The starting design is an 88-residue minibinder that lays its third and fourth helices against a response regulator receiver domain-containing protein from Catalinimonas alkaloidigena. Every structure here is predicted, and every verdict on binding is computed from those structures, not measured.

Target: MKKLRTILIIDDDPIFTEMATMIIKHWQLSEHVISALNGKEGLALLQKYCGADPSSLCPDLILLDINMPVMNGFEFLEEFQHLAFVETPQVIVCTSSQELYDLEKVQKLGVIGNMGKPFKPAKLQEIMEAWEHQHNL

Starting design: EIDEYIDEFIEELKEILKKNNEEGKELGEELEEEFREVRRQGDEEKLFFFLVDMTERVKEYLRNNKIFKRDERRIRSKLLRLAKRARQ

Folding the sequences together gives this model.
Amino acid sequence: MKKLRTILIIDDDPIFTEMATMIIKHWQLSEHVISALNGKEGLALLQKYCGADPSSLCPDLILLDINMPVMNGFEFLEEFQHLAFVETPQVIVCTSSQELYDLEKVQKLGVIGNMGKPFKPAKLQEIMEAWEHQHNL
Amino acid sequence: EIDEYIDEFIEELKEILKKNNEEGKELGEELEEEFREVRRQGDEEKLFFFLVDMTERVKEYLRNNKIFKRDERRIRSKLLRLAKRARQ
């Protein structure tokens, strides 16, 4: 897979975020990592960095948890669809196994893949390579 | 060096979890034994994978078992600190 510019992690568990960041940096999967504790903070970061003149911190990829307080992952995806981007971030759902039953709803909202926790770089690479292949990138 | 921090965490975790229930005692003993084997091998990548796996198993235990809130907060705080040290 091509090295990403910025990954945004949206997850209410700071332990997960720290572990995922460690793996992303160790495996050099992205130049930058930013994070939000819920969907509302995630949307605020996207609006801040992804305007008409996007920052280097505007993400190419979002790792999205579903079960979060304030604004859950489904609510985030609904609002995300209304944002305008120069280059649209791709979304991968990264959540616990007990949330697998929501897969159909998630896929209808345009995500490119899903994975369980713990975060595994090989699974991320698999999803990204499949998406890149489908889009001749 | 991160292996020294993991060792300290497992020692503290075992003390807390064995007092909670039998599942906790078993988890602590399993993690200790698995960590000894990973540490003996000296493979940094296997150590990172162990750290990630241990973290998820501890979090799963906390989700599925009743434990004093003070103990849960202590375990989660130490896990967060351990994760931050591993990033360095």

The binder's third helix covers the target's Met19, Met22, Ile23, His26, Trp27 and Pro118, while the fourth runs along Pro14, Ile15 and Glu18. Binder Lys59 and Arg87 form salt bridges with target Asp13 and Glu18, respectively. Each mutant edits the parent, the best binder so far.

Problem: In the fourth helix, leucine 79 touches target Ile15, alanine 83 touches Met19, and arginine 87 pairs with Glu18. What follows from changing leucine 79 to aspartate, alanine 83 to phenylalanine and arginine 87 to tyrosine?

Solution: The mutant is predicted to destabilize the complex greatly, and no reliable pose emerges. Charge beside a hydrophobic residue, crowding and a lost salt bridge are all possible causes.

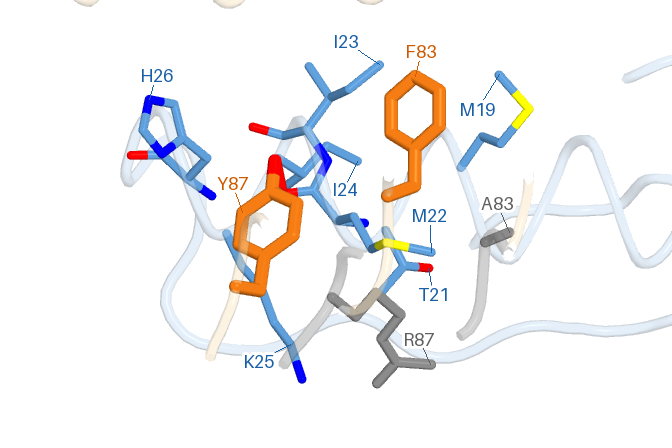
Arginine 87 to tyrosine and alanine 83 to phenylalanine near target Met19, Met22 and Lys25, with old side chains gray, new ones orange and target residues blue. Dashes in these pictures mark polar contacts in a single prediction; the text follows the consensus of the predictions, so the two can differ.

Problem: What about leucine 51 to valine, leucine 79 to tyrosine, leucine 80 to asparagine and alanine 83 to leucine? Leu51 and Ala83 meet target Met19, and the other two meet Ile15.

Solution: These edits are expected to hurt badly. The binder's placement becomes uncertain, perhaps because its hydrophobic face is reshaped in several places.

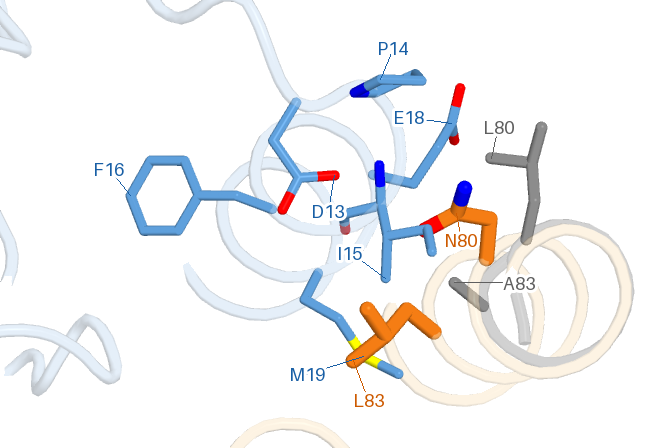
Leucine 80 to asparagine and alanine 83 to leucine, overlaid on the parent's pose near target Pro14, Ile15 and Met19.

Problem: How does the binder fare with leucine 51 to valine, valine 52 to aspartate and lysine 84 to asparagine? The originals touch the target's Met19 and Met22, Ile23 and Pro118, and Glu18, respectively.

Solution: Strong destabilization is predicted, with no trustworthy pose. Burying aspartate against nonpolar residues is a plausible cost, though it is not tested alone.

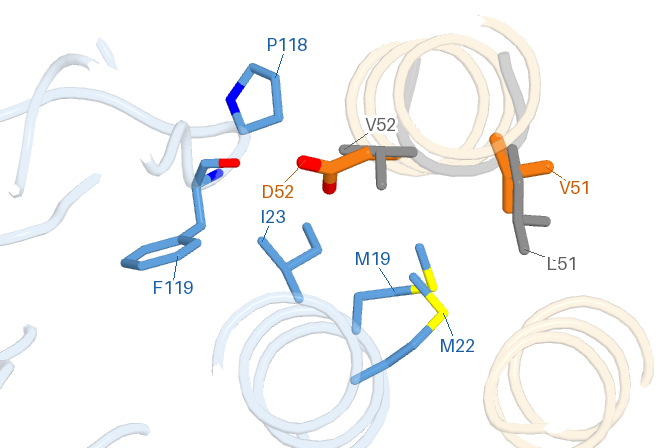
Valine 52 to aspartate and leucine 51 to valine beside target Met19, Ile23 and Pro118.

Problem: Phenylalanine 48 rests on target Met22 and His26, and threonine 55 on Met19. What if a mutant changes phenylalanine 48 to tryptophan, threonine 55 to phenylalanine, leucine 79 to glycine and arginine 87 to isoleucine?

Solution: The combination is expected to hurt greatly. Phe55 reaches target Ile15, but Gly79 only grazes it, Trp48 loses His26, and Ile87 cannot form the salt bridge. The losses may outweigh the added packing.

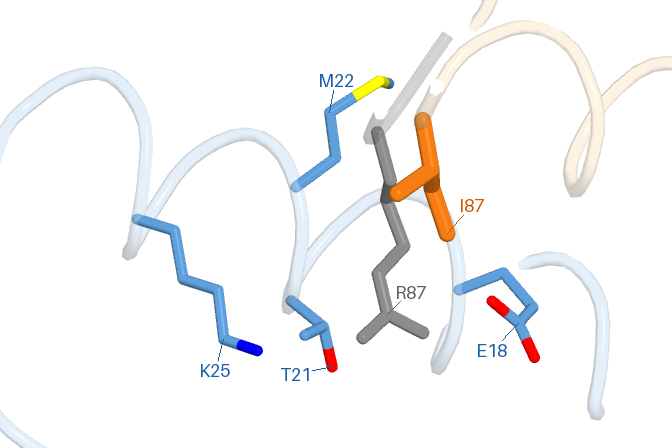
Arginine 87 to isoleucine beside target Glu18, Thr21, Met22 and Lys25.

Problem: What does phenylalanine 48 to leucine do alone, at the third helix's contact with target Met22 and His26?

Solution: It is predicted to stabilize the complex, and this mutant becomes the parent. Leu48 keeps both contacts, while binder Phe49, Glu56 and Lys59 gain target Pro121, Lys117 and Ile15, respectively. The smaller side chain may let the helix settle better.

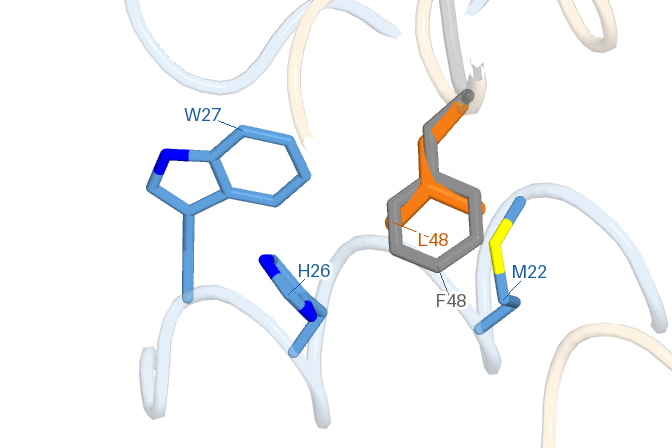
Phenylalanine 48 to leucine beside target Met22, His26 and Trp27.

Problem: How do lysine 59 to tyrosine, arginine 76 to glutamine, leucine 80 to histidine and lysine 84 to arginine compare? The first three originals touch target Ile15, Lys59 also pairs with Asp13, and Lys84 touches Glu18.

Solution: They are expected to hurt severely, leaving no dependable pose. Removing the salt bridge while making position 80 more polar could loosen this end of the interface.

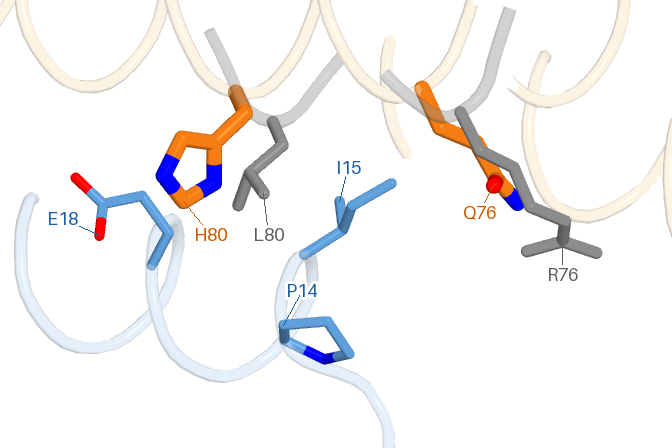
Leucine 80 to histidine and arginine 76 to glutamine near target Pro14, Ile15 and Glu18.

Problem: Glutamate 45 lies against target Trp27, and glutamate 56 against Lys117 and Pro118. What comes of glutamate 45 to proline, leucine 51 to alanine, glutamate 56 to lysine and leucine 79 to phenylalanine?

Solution: The complex is predicted to be greatly destabilized, and its arrangement is uncertain. Proline may disturb the helix, and Lys56 could repel target Lys117.

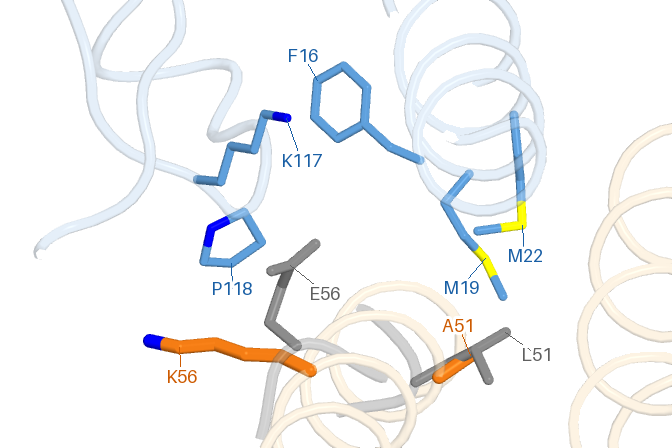
Glutamate 56 to lysine and leucine 51 to alanine near target Met19, Lys117 and Pro118.

Problem: What is the effect of valine 52 to leucine, glutamate 56 to arginine and lysine 84 to glutamine? Val52 and Glu56 share target Pro118, while Lys84 touches Glu18.

Solution: The mutant is expected to hurt considerably. Gln84 keeps its contact, but Leu52 trades target Pro118 for Met19, Arg56 loses Lys117, and packing on Ile15 thins. Extra bulk or reversed charge may displace the helix.

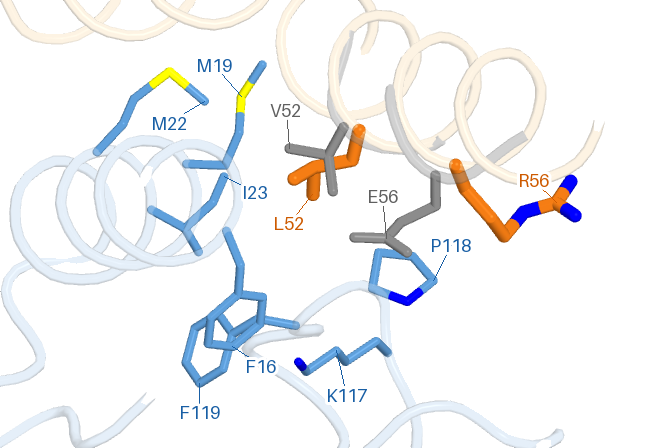
Valine 52 to leucine and glutamate 56 to arginine near target Met19, Ile23, Lys117 and Pro118.

Problem: Leucine 48 touches target Met22 and His26, and phenylalanine 49 touches Trp27 and Pro121. What happens with leucine 48 to tyrosine, phenylalanine 49 to isoleucine and glutamate 56 to arginine?

Solution: Together they are predicted to destabilize the complex sharply. Tyr48 adds target Trp27, but Ile49 makes no lasting contact and Arg56 again loses Lys117. Positive charge at 56 remains a suspect.

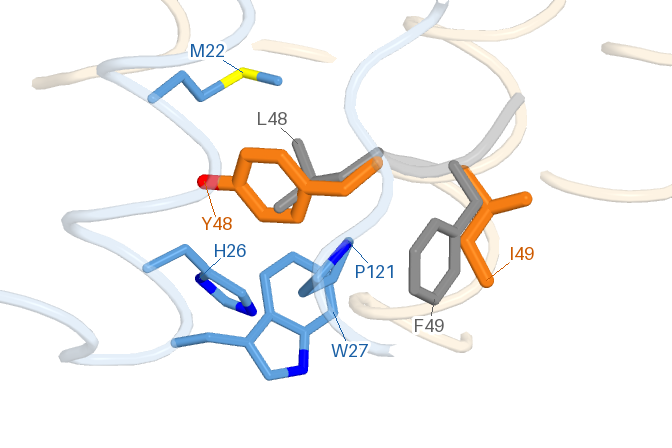
Leucine 48 to tyrosine and phenylalanine 49 to isoleucine near target His26, Trp27 and Pro121.

Problem: How does leucine 48 to valine alone affect the packing on target Met22 and His26?

Solution: This edit is expected to hurt. Val48 touches target Trp27 instead, and the fourth helix loses contacts too. In this parent, valine seems too short to replace leucine.

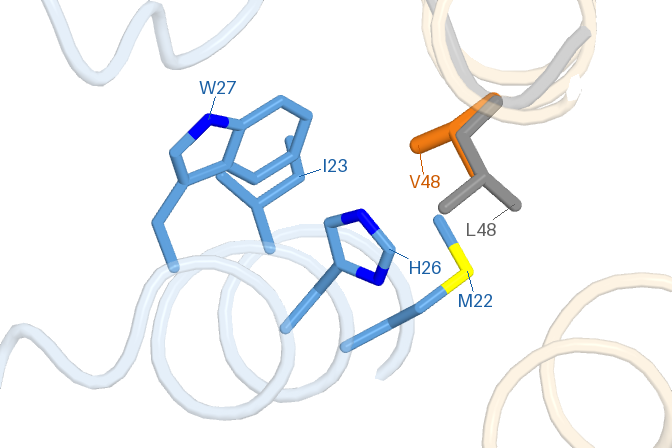
Leucine 48 to valine beside target Met22, Ile23, His26 and Trp27.

Problem: What if leucine 48 to valine comes with glutamate 45 to aspartate and arginine 87 to serine? Glu45 touches target Trp27, while Arg87 pairs with Glu18 and lies over Thr21 and Met22.

Solution: The trio is predicted to stabilize the complex and is carried forward. Asp45 hydrogen-bonds to target His26, and Val48 spans Met22, His26 and Trp27. Ser87 hydrogen-bonds to Glu18 and makes a backbone hydrogen bond with Lys25. Since valine alone hurts, the gain probably depends on one or both companions, whose shorter side chains may allow a closer fit.

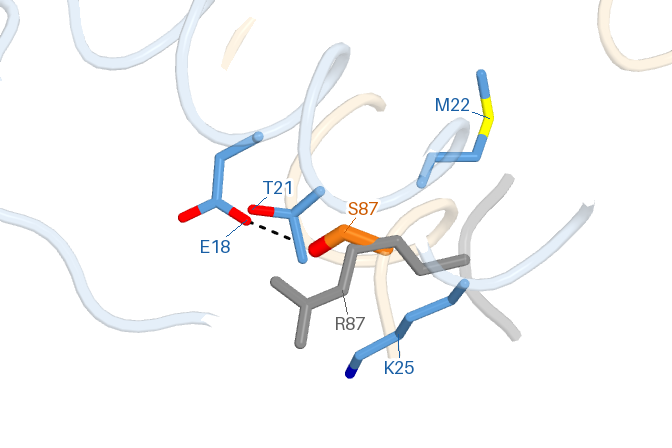
Arginine 87 to serine beside target Glu18, Thr21, Met22 and Lys25.

Problem: What results from glutamate 44 to arginine, phenylalanine 49 to leucine, valine 52 to alanine and arginine 70 to glutamate? Phe49 touches target Trp27, and Val52 meets Met19, Ile23 and Pro118. Glu44 brushes His26, and Arg70 has no regular partner.

Solution: The set is expected to help, giving a new parent. Leu49 touches target Trp27 and Pro121, and Ala52 only skims its surroundings. Binder Val48, Leu51 and Glu56 gain Ile23, Met19 and Lys117, respectively. Less bulk may let the neighbors pack, though no edit is isolated.

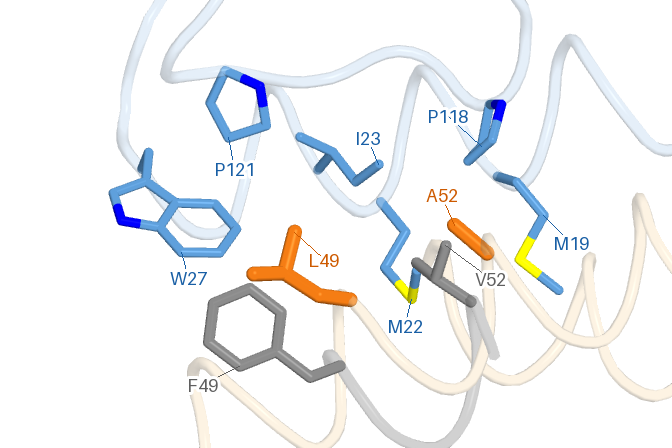
Valine 52 to alanine and phenylalanine 49 to leucine near target Ile23, Trp27, Pro118 and Pro121.

Problem: Leucine 49 covers target Trp27 and Pro121, leucine 79 touches Ile15, arginine 76 grazes it, and alanine 83 meets Glu18 and Met19. What about leucine 49 to lysine, arginine 76 to lysine, leucine 79 to alanine and alanine 83 to glycine?

Solution: A large destabilization is predicted. Neither lysine holds a contact, and Ala79 and Gly83 merely brush target Glu18. Both helices probably give up useful hydrophobic packing.

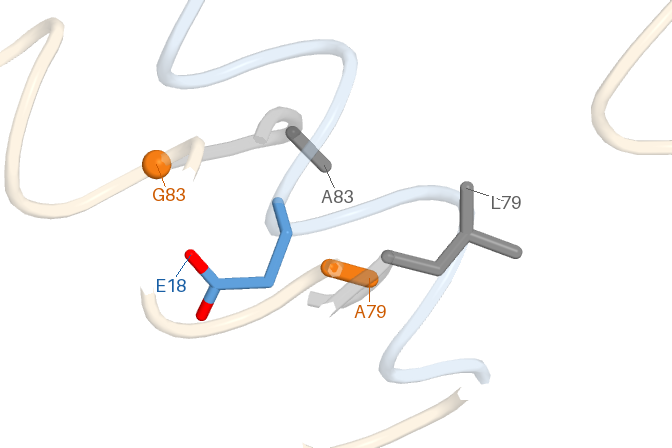
Alanine 83 to glycine and leucine 79 to alanine near target Glu18, with the old binder overlaid on the new pose.

Problem: Alanine 52 lightly touches target Met19, Met22, Ile23 and Pro118. What does alanine 52 to methionine do?

Solution: It is expected to hurt, even though Met52 packs against target Phe16, Met19, Ile23, Pro118 and Phe119. The contacts do not explain the loss, but the long side chain may fit only with strain.

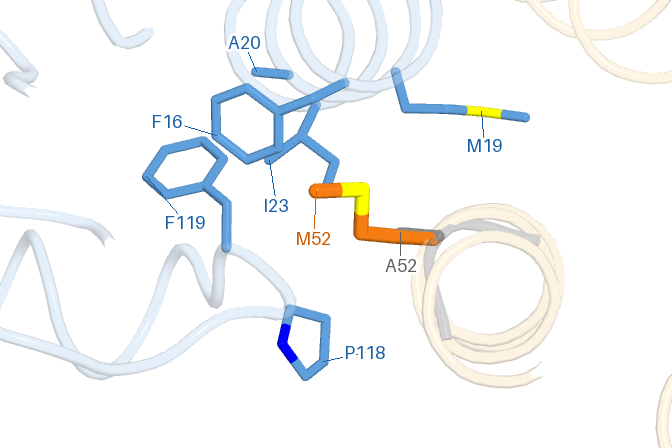
Alanine 52 to methionine among target Phe16, Met19, Ile23, Pro118 and Phe119.

Problem: How do glutamate 60 to arginine, isoleucine 75 to leucine, lysine 78 to glycine and alanine 86 to glycine fare? Only Ala86 has a steady partner, target Met22.

Solution: Predicted stability is essentially unchanged, so the parent stays. Arg60 reaches target Gln98, and binder Arg63 hydrogen-bonds to it, while Gly86 nearly loses Met22. Gains and losses may cancel.

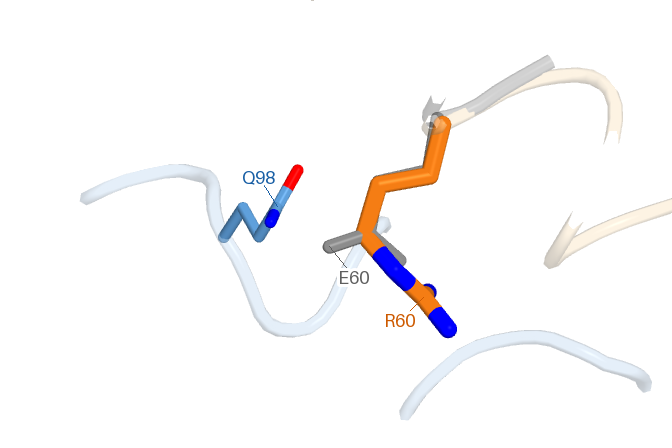
Glutamate 60 to arginine beside target Gln98.

Problem: What does alanine 86 to glycine do by itself, at the fourth helix's contact with target Met22?

Solution: It is expected neither to help nor to hurt, and is not kept. Gly86 only skims Met22 and binder Ser87 loses its hydrogen bonds, while Arg76 and Leu80 gain target Ile15 and Glu18. Those bonds therefore seem replaceable.

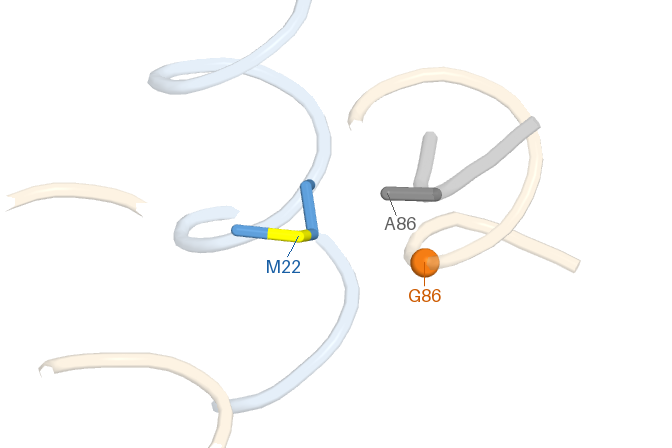
Alanine 86 to glycine beside target Met22.

Problem: Valine 48 meets target Met22, Ile23, His26 and Trp27, leucine 51 covers Met19 and Met22, arginine 63 grazes Gln98, and glutamine 88 is free. What follows from valine 48 to threonine, leucine 51 to methionine, arginine 63 to glutamine and glutamine 88 to serine?

Solution: No clear change in stability is predicted, and the parent remains. Thr48 loses target Ile23 but hydrogen-bonds to Trp27, and Met51 keeps leucine's partners. Similar sizes probably preserve the fit.

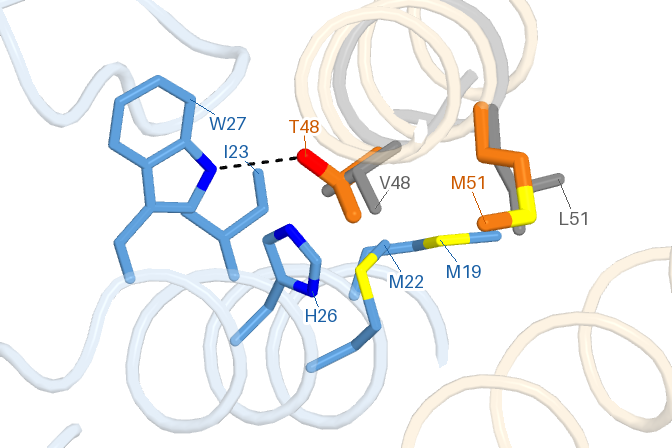
Valine 48 to threonine and leucine 51 to methionine near target Met19, Met22, His26 and Trp27.

The best design overall carries Arg44, Asp45, Val48, Leu49, Ala52, Glu70 and Ser87. It is predicted to form a far more stable complex than the starting design, with a confidently modelled interface.

Final design: EIDEYIDEFIEELKEILKKNNEEGKELGEELEEEFREVRRQGDRDKLVLFLADMTERVKEYLRNNKIFKEDERRIRSKLLRLAKRASQ

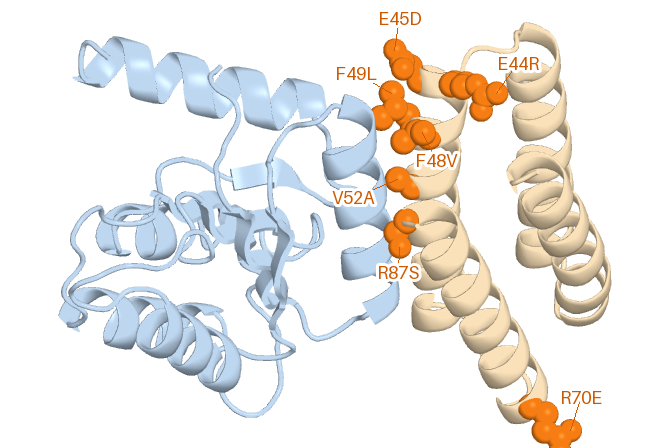
The final complex, with the target pale blue, the binder pale orange and side chains that differ from the start as orange spheres.

For this target, the predictions favor compact, mostly nonpolar side chains along the stretch from its Ile15 to Trp27. On the binder's third helix, that means leucine at 49, leucine or methionine at 51, alanine at 52, and a modest side chain at 48, where the choice between leucine and valine depends on other edits. On the fourth, Leu79 and Leu80 cover target Ile15, and Ala83 sits against Met19.

Around this core, the favored design places Asp45 by target His26, Glu56 by Lys117, Lys59 by Asp13 and Ser87 by Glu18. The predictions argue against phenylalanine at 48 and methionine at 52. More tentatively, since these edits come in groups, they argue against positive charge at 56, charge at 49 or 52, and replacing the leucines at 79 and 80.